The target was a DUF2750 domain-containing protein from Thalassospira.

Target sequence: MSKPLNPEQCPKQSARYQSFVVRAAQWEGFWGLYHNGWLLHTSGGQTFCPVFARREDAQSWGASIQTNHVPVPITLVDAIEHIVPDWQANGVMAGVSPTPALAPVLIAPDEFAQDLLSALKSALNGNKS

Starting minibinder sequence: SAARRMTRDERLAELIELLEERFKRSGDREAFRIYRELRKRYRRRGSLILFLGGRIMIVRRAA

Predicted complex (target, then binder):
């Protein structure tokens, strides 16, 4: 095994992130928080857009920060066509699966899009990529 | 990786191919036939047909 196997040093190897991309690929979509635009959150000088595998997770986190934004589904097509390019143009990270107790997994927009496609390809081929 | 420096349009094309193959392999030939017919009908209007949560959905382009 020549690959790095330390999940804490590689955010894309976290169980939360991998669970998100697998489920989003299976569902062909995921959830964001919306109210006249997608919620953006800044922490530690980093701006991210929170995204969630389940509606209930979006609702719980939104309540924990007392936002008026509500859960709205995002298709993989809309994500690739519009949302990820908009994040990239505005310096916004994907903030994957925050909870009231856990910070989001921060992923660059280009990597987020690539990982969704790879998860769908893996599910189709029965292999991880 | 170099294989992943895709444009938006290239990513969309790959996504559509992957979703189409997924429908094909589902074994539901009637759903695949319906998907192909809807894709042909809505191609010009920028709509896509997606399989979300096991259901066929028609999604307008600019949501």
């Amino acid at each position: 095994m020549s690959k790095p196997l330390n999940p804490e040093q590689c955010p894309k190897q976290s169980a939360r992130y991998q669970s998100f991309v697998v489920r989003a690929a299976q569902w062909e979509g995921f959830w964001g928080l919306y109210h006249n635009g997608w919620l953006l959150h800044t922490s530690g000088g980093q701006t991210f857009c929170p995204v969630f595998a389940r509606r209930e997770d979006a609702q719980s986190w939104g309540a924990s920060i007392q936002t008026n934004h509500v859960p709205v589904p995002i298709t993989l097509v809309d994500a690739i066509e519009h949302i990820v390019p908009d994040w990239q143009a505005n310096g916004v990270m994907a903030g994957v699966s925050p909870t009231p107790a856990l910070a989001p997994v921060l992923i660059a927009p280009d990597e987020f899009a690539q990982d969704l496609l790879s998860a769908l390809k893996s599910a189709l081929n029965g292999n991880k990529s | 990786s170099a294989a992943r420096r895709m444009t938006r349009d290239e990513r969309l094309a790959e996504l559509i191919e992957l979703l189409e193959e997924r429908f094909k392999r589902s074994g539901d030939r009637e759903a695949f036939r319906i998907y192909r017919e809807l894709r042909k009908r809505y191609r010009r209007r920028g709509s896509l047909i997606l399989f979300l949560g096991g259901r066929i959905m028609i999604v307008r382009r600019a949501a």

All structures and outcomes here were computed rather than measured, with each mutation judged by how a model rated the predicted interface.

## Round 1

L15A/R25F changed the binder's first helix. Neither original residue had known contacts, since the starting design could not be placed reliably on the target. The variant was a poorer predicted binder. Its position was also uncertain, leaving no structural explanation, and the start remained the current lead.

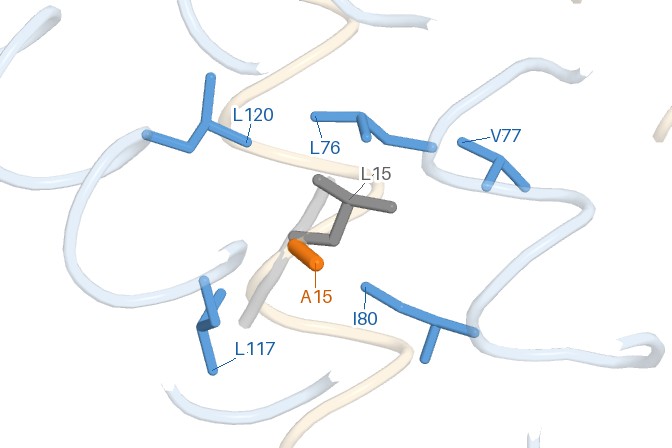
L15A near target L76, V77, I80, L117 and L120, with the old side chain gray, the new one orange and target residues blue. Here and below, any dashes link polar atoms that lie close in one sampled model; some don't hold up in repeat predictions, and the text doesn't count them.

## Round 2

E14Y/L15Q/L48M altered the first helix and first strand, again at positions without known contacts. Computed binding went down, and the mutations were dropped. No dependable binding mode emerged. Both variants so far had removed the binder's L15, a hint that its hydrophobic bulk mattered, though neither changed it alone.

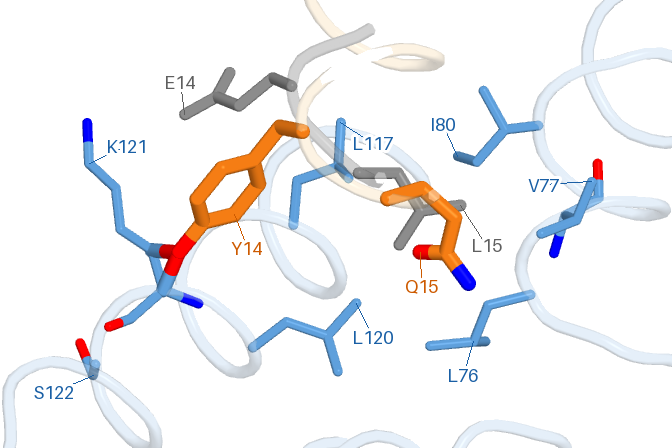
L15Q and E14Y near target V77, I80, L117 and K121.

## Round 3

R11K/R36L/L50Y replaced a residue each in the first helix, second helix and first strand, all still without assigned partners. The result was a large predicted gain, and this became the current lead.

The binder now docked convincingly. Its K11 formed a salt bridge with target D110 and lay along A113, Q114 and L117. Its L36 met target V77, and its Y50 rested on target P73. Leucine and tyrosine plausibly suited these nonpolar surfaces, but the credit could not be divided.

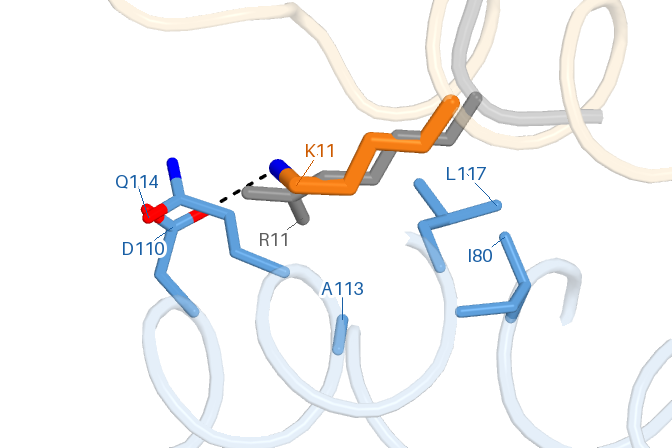
R11K among target I80, D110, A113, Q114 and L117.

## Round 4

K11R/L12I/L18I targeted the first helix, where K11 paired with target D110, L12 touched target I80 and E81, and L18 lay against target L120, K121 and L124. By the model, the variant was far less likely to bind, and it was discarded. The docking became uncertain. Charge and hydrophobicity were conserved, so side-chain shape, or isoleucine's weaker preference for helices, may have been responsible.

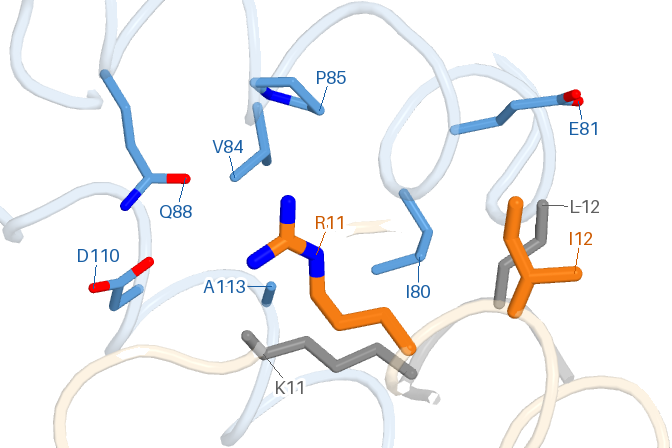
K11R and L12I near target I80, E81, D110 and A113.

## Round 5

L19E/I49T made two hydrophobic positions polar. L19, in the first helix, touched target E28 and L120, while I49, in the first strand, only grazed target T75 and D78. Computed binding fell sharply, and the lead stayed. No reliable complex remained. A glutamate beside the acidic E28 and nonpolar L120 was a likely cause, although I49T could have contributed.

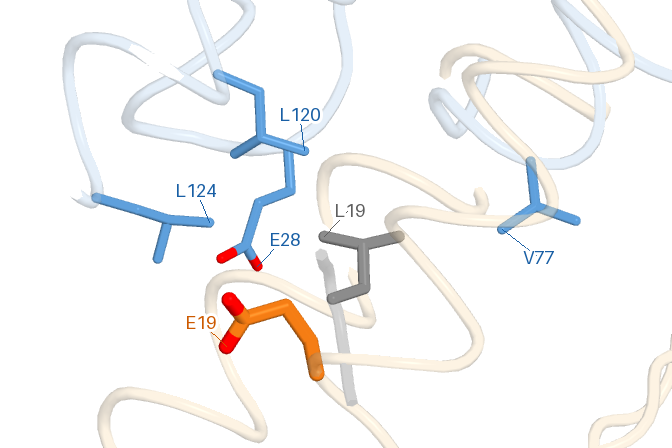
L19E, laid onto the earlier design's pose, near target E28, V77, L120 and L124.

## Round 6

R39F/L48W introduced two aromatics. R39, in the second helix, lay on target V77 and formed a salt bridge with E81. L48, in the first strand, contacted target Y34, W38 and V72. This was a much poorer predicted binder and was set aside. The model no longer placed it confidently. Losing the salt bridge or adding bulk might have hurt, but the effects could not be separated.

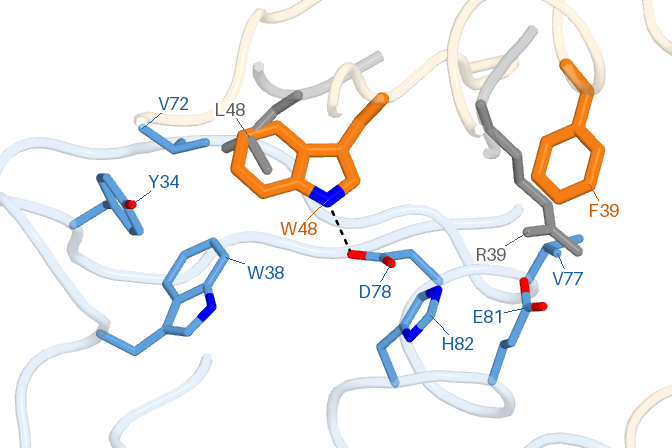
L48W and R39F near target Y34, W38, V72, V77 and E81.

## Round 7

Next came F23N/R43M/L48M. F23, in the first helix, touched target E28. R43, in the second, hydrogen-bonded to target H82 and paired with D86, while L48 sat against target Y34, W38 and V72. The outcome was a predicted loss, so the lead was unchanged.

N23 only brushed E28, M43 had no lasting partner, and M48 kept Y34 and V72 but lost W38. These losses probably outweighed a new hydrogen bond from binder Y50 to the target's P73 backbone.

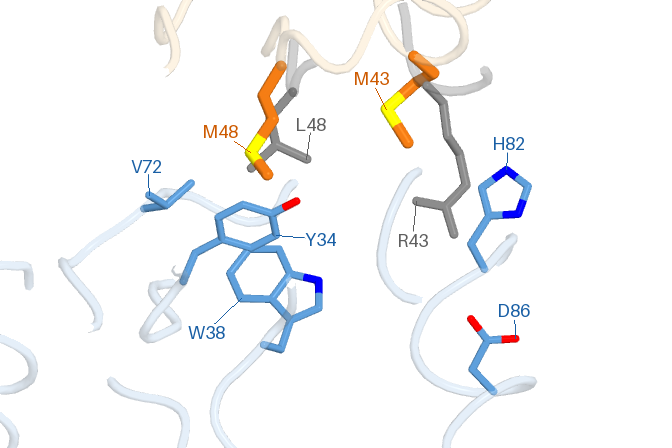
L48M and R43M near target Y34, W38, V72, H82 and D86.

## Round 8

R8Y replaced a first-helix arginine that hydrogen-bonded to the backbone of target E81 and leaned on E81 and P85. Computed binding dropped steeply, and R8 was retained. The variant had no dependable placement. This single mutation suggested that a rigid ring could not reproduce arginine's long reach to the backbone.

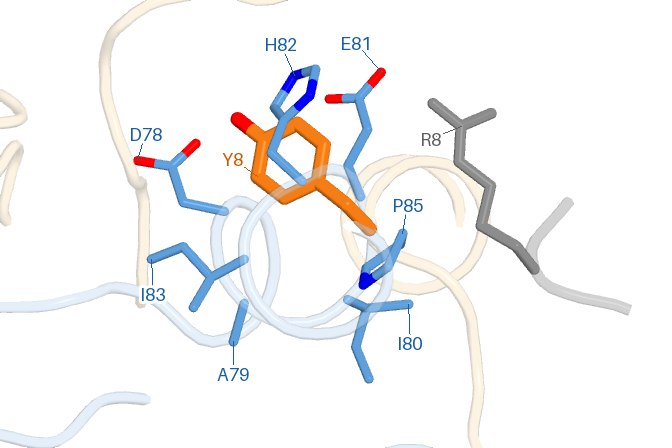
R8Y, laid onto the earlier design's pose, near target I80, E81, H82 and P85.

## Round 9

K11Y/L19F put rings on the first helix, replacing the lysine paired with target D110 and the leucine against target E28 and L120. The model judged binding far less likely, and neither mutation was kept. The docking was again unresolved. Tyrosine could not supply the salt bridge, and either ring may have crowded the interface.

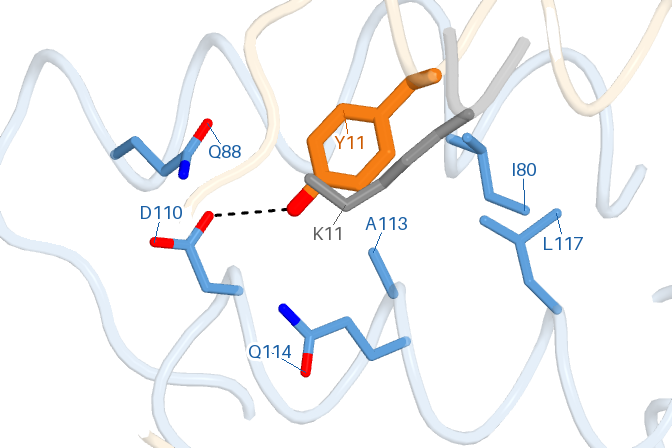
K11Y near target I80, D110, A113, Q114 and L117.

## Round 10

A63Q changed the binder's last residue, which had no persistent contact with the target. It brought a large predicted loss and was dropped. The model could no longer settle on a binding mode, which the contacts did not explain.

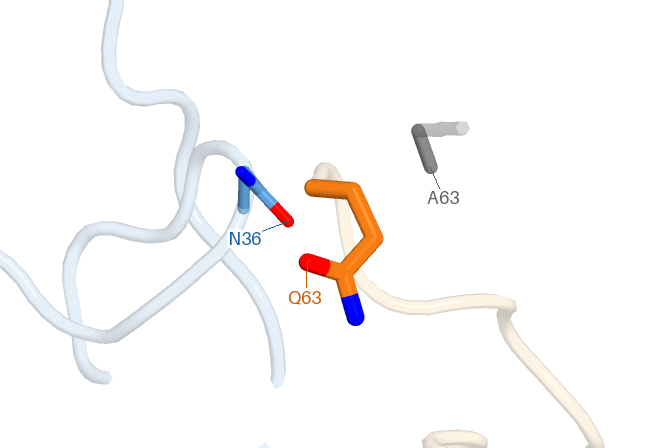
A63Q, laid onto the earlier design's pose, near target N36.

## Round 11

R8K/R39E changed two arginines facing target E81: R8 bonded to its backbone and R39 paired with its side chain. The variant was a far poorer predicted binder, leaving the lead in place. Its position was uncertain. Glutamate at 39 would be expected to repel E81, and the shorter lysine at 8 may have missed the backbone.

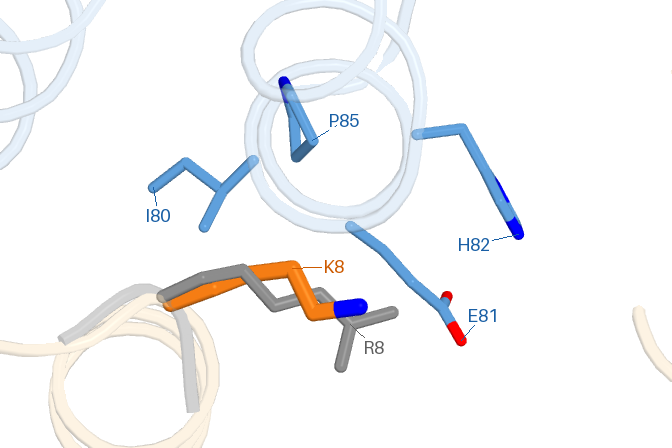
R8K near target I80, E81, H82 and P85.

## Round 12

R45K/L48W combined a swap at a loop position lacking stable target contacts with enlargement of the leucine against target Y34, W38 and V72. Computed binding went up, and the variant became the current lead.

K45 stayed off the target, W48 lay against Y34 and V72, and binder Y50 gained a hydrogen bond to the target's P73 backbone. Tryptophan's broad ring may have suited this patch, though K45 could have acted indirectly. L48W had also been in round 6, so it was not harmful in every combination.

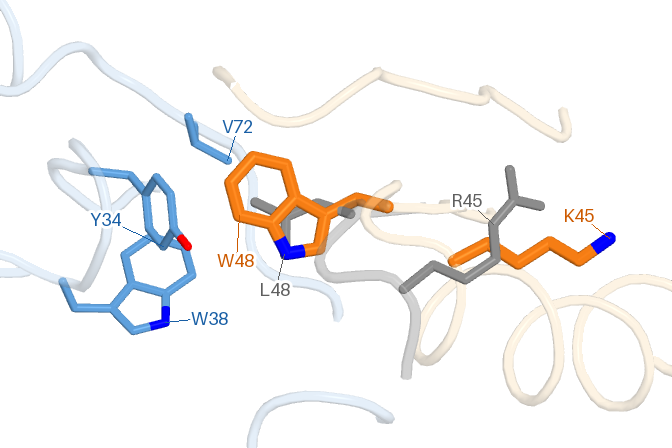
L48W and R45K, with target Y34, W38 and V72.

## Round 13

L12F enlarged the first-helix residue touching target I80 and E81. The variant was more likely to bind, by the model, and took over as lead. F12 kept those contacts and also reached target V77. With no other mutation present, fuller coverage of this hydrophobic helix face was the likely reason.

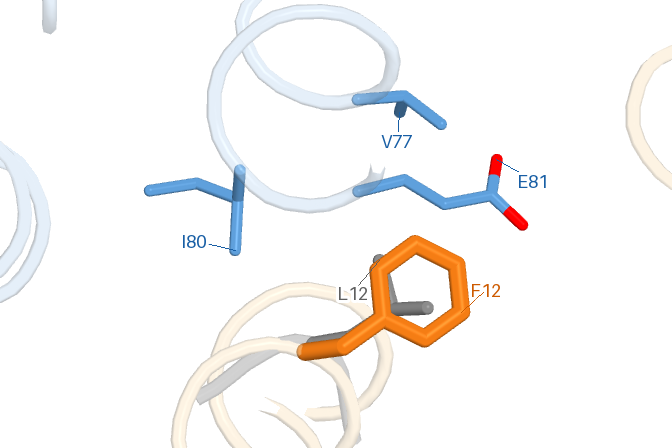
L12F against target V77, I80 and E81.

## Round 14

F23H replaced the phenylalanine resting on target E28. Computed binding was essentially unchanged, and the mutation was not adopted. H23 hydrogen-bonded to E28, apparently an even trade for the nonpolar contact.

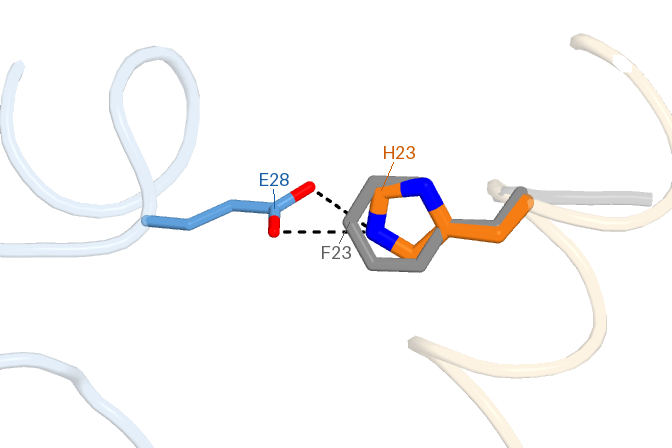
F23H beside target E28.

## Round 15

F23H/A62P repeated the swap beside target E28 and changed a residue in the binder's tail that had no regular partner. This was a better predicted binder, and both mutations were carried forward.

H23 again bonded to E28, while P62 now lay against target Y34. Since F23H alone had been neutral, the gain pointed to proline, which may have stiffened the tail while stacking on the tyrosine.

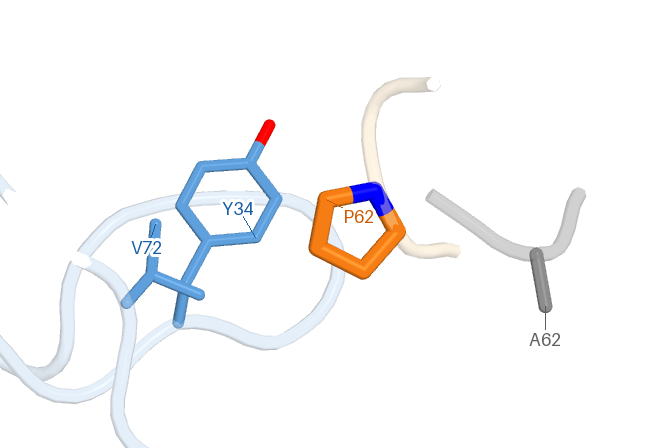
A62P near target Y34 and V72, with the old binder laid onto the new pose.

## Round 16

In R39F/R44D/I49V/R61I, the outgoing R39 touched target V77 and formed salt bridges with D78 and E81. Loop residue R44 had no firm contact, I49 skimmed target D78, and R61, in the tail, lay on target Y34. The set gave a predicted gain and became the current lead.

F39 spread across target V77, D78, E81 and H82, and binder R43 gained contact with D78. D44 and V49 only grazed target H82 and T75, respectively, while I61 stayed on Y34. Broader packing may have compensated for the lost salt bridges, but no mutation was isolated. R39F had been part of the loss in round 6, so its context seemed to matter.

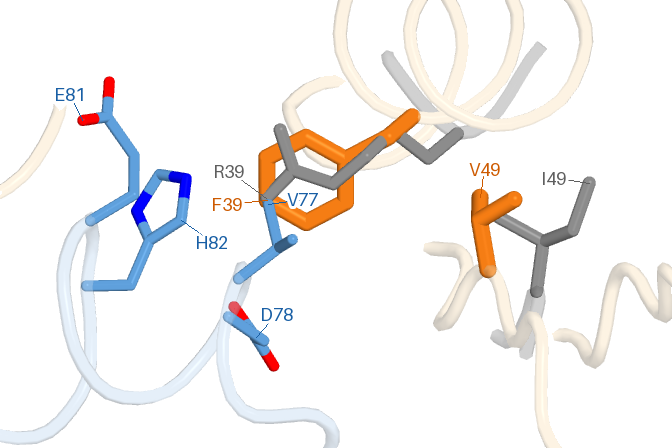
R39F and I49V, with target V77, D78, E81 and H82.

## Round 17

K11V/L19I/I61V changed the lysine paired with target D110, the leucine against target E28 and L120, and the isoleucine on target Y34. Computed binding went down by a wide margin, and the lead was retained.

V11 touched I80 and L117 but lost the salt bridge, I19 kept only L120, and V61 remained on Y34. Binder R8 also lost its bond to the target's E81 backbone. Binder M6 and E14 gained contact with target L117, and E14 with K121, but these apparently could not replace the polar anchors.

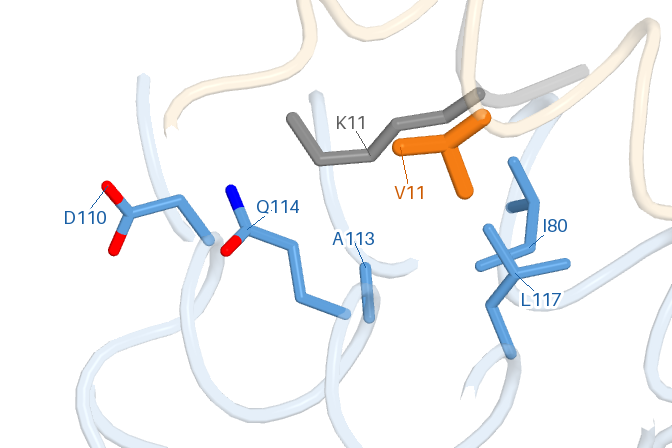
K11V among target I80, D110, A113, Q114 and L117.

## Round 18

I16A/R29G trimmed I16, in the first helix, which lightly touched target V77, and R29, in the second, which had no consistent partner. The variant was about as likely to bind, by the model, and was not kept.

Neither new residue engaged the target, suggesting that both positions were peripheral. Binder K11 gained contact with target I80 as F12 lost it, and the binder's P62 backbone hydrogen-bonded to target Y34.

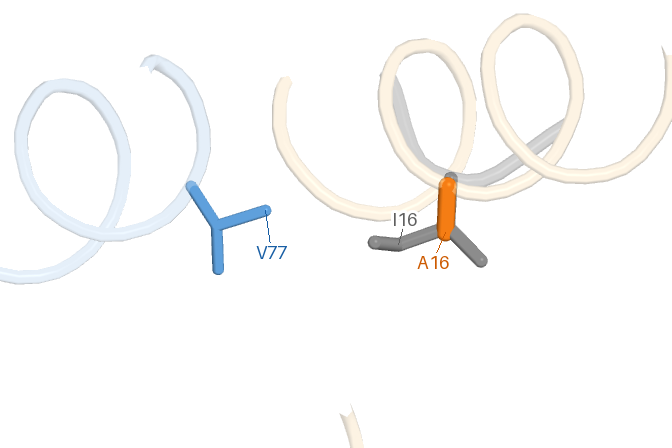
I16A near target V77.

## Round 19

F12Y/R22I/W48F/A63Q spanned the interface. F12 covered target V77, I80 and E81, and first-helix R22 paired with target E28 and bonded to the A25 backbone. W48 contacted target Y34, W38 and V72, while A63 just reached target N36. The result was a large predicted loss, and the variant was discarded.

No trustworthy complex remained. Removing the polar contacts of R22 was a plausible cause, but A63Q alone had produced a large loss in round 10.

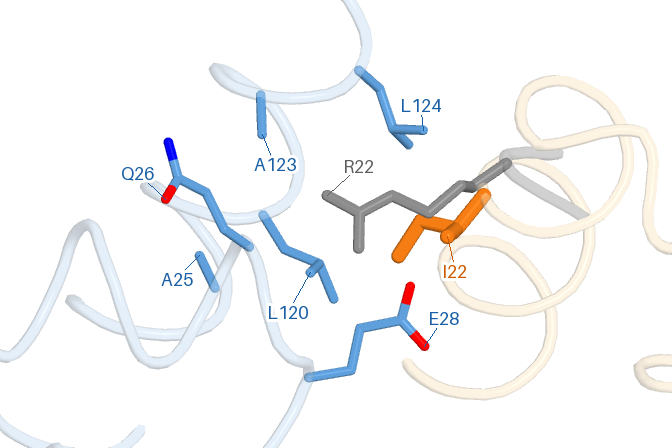
R22I near target A25, Q26, E28, L120 and L124.

## What the target wants

The best design came from round 16 and was a far better predicted binder than the start, with a confidently modelled interface.

Final sequence: SAARRMTRDEKFAELIELLEERHKRSGDREAFRIYLELFKRYRDKGSWVYFLGGRIMIVRIPA

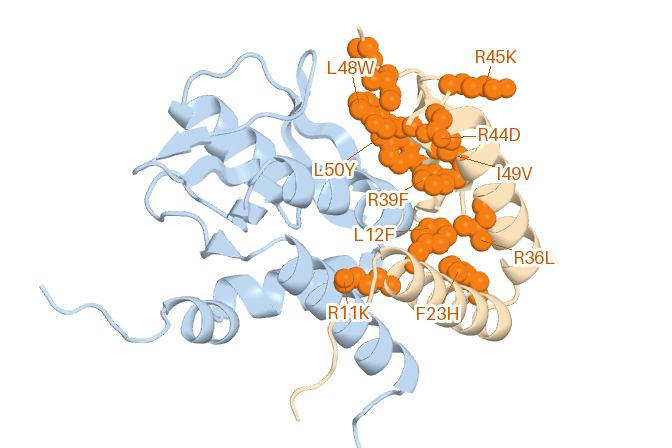
The final complex, with the target pale blue, the binder pale orange and side chains that differ from the start as orange spheres.

The predictions favor a hydrophobic helix face, with binder F12, L15, L18 and L19 covering target L76, V77, I80, L117, L120 and L124. Phenylalanine did better than leucine at 12. Positive side chains bordered this face: binder R8 reached the target's E81 backbone, K11 paired with D110, and R22 with E28. Either histidine or phenylalanine served at 23.

On the second helix, the predictions favor nonpolar L36 and F39 over target V77, with R43 beside target D78 and H82. Farther along, they favor rings: binder W48 against target Y34, W38 and V72, Y50 on P73, and P62 on Y34.

They argue against tyrosine at 8 and glutamine at 63. Less certainly, because other mutations came along, they disfavor replacing K11, L15, L19 or R22, and placing acidic residues opposite target E28 or E81.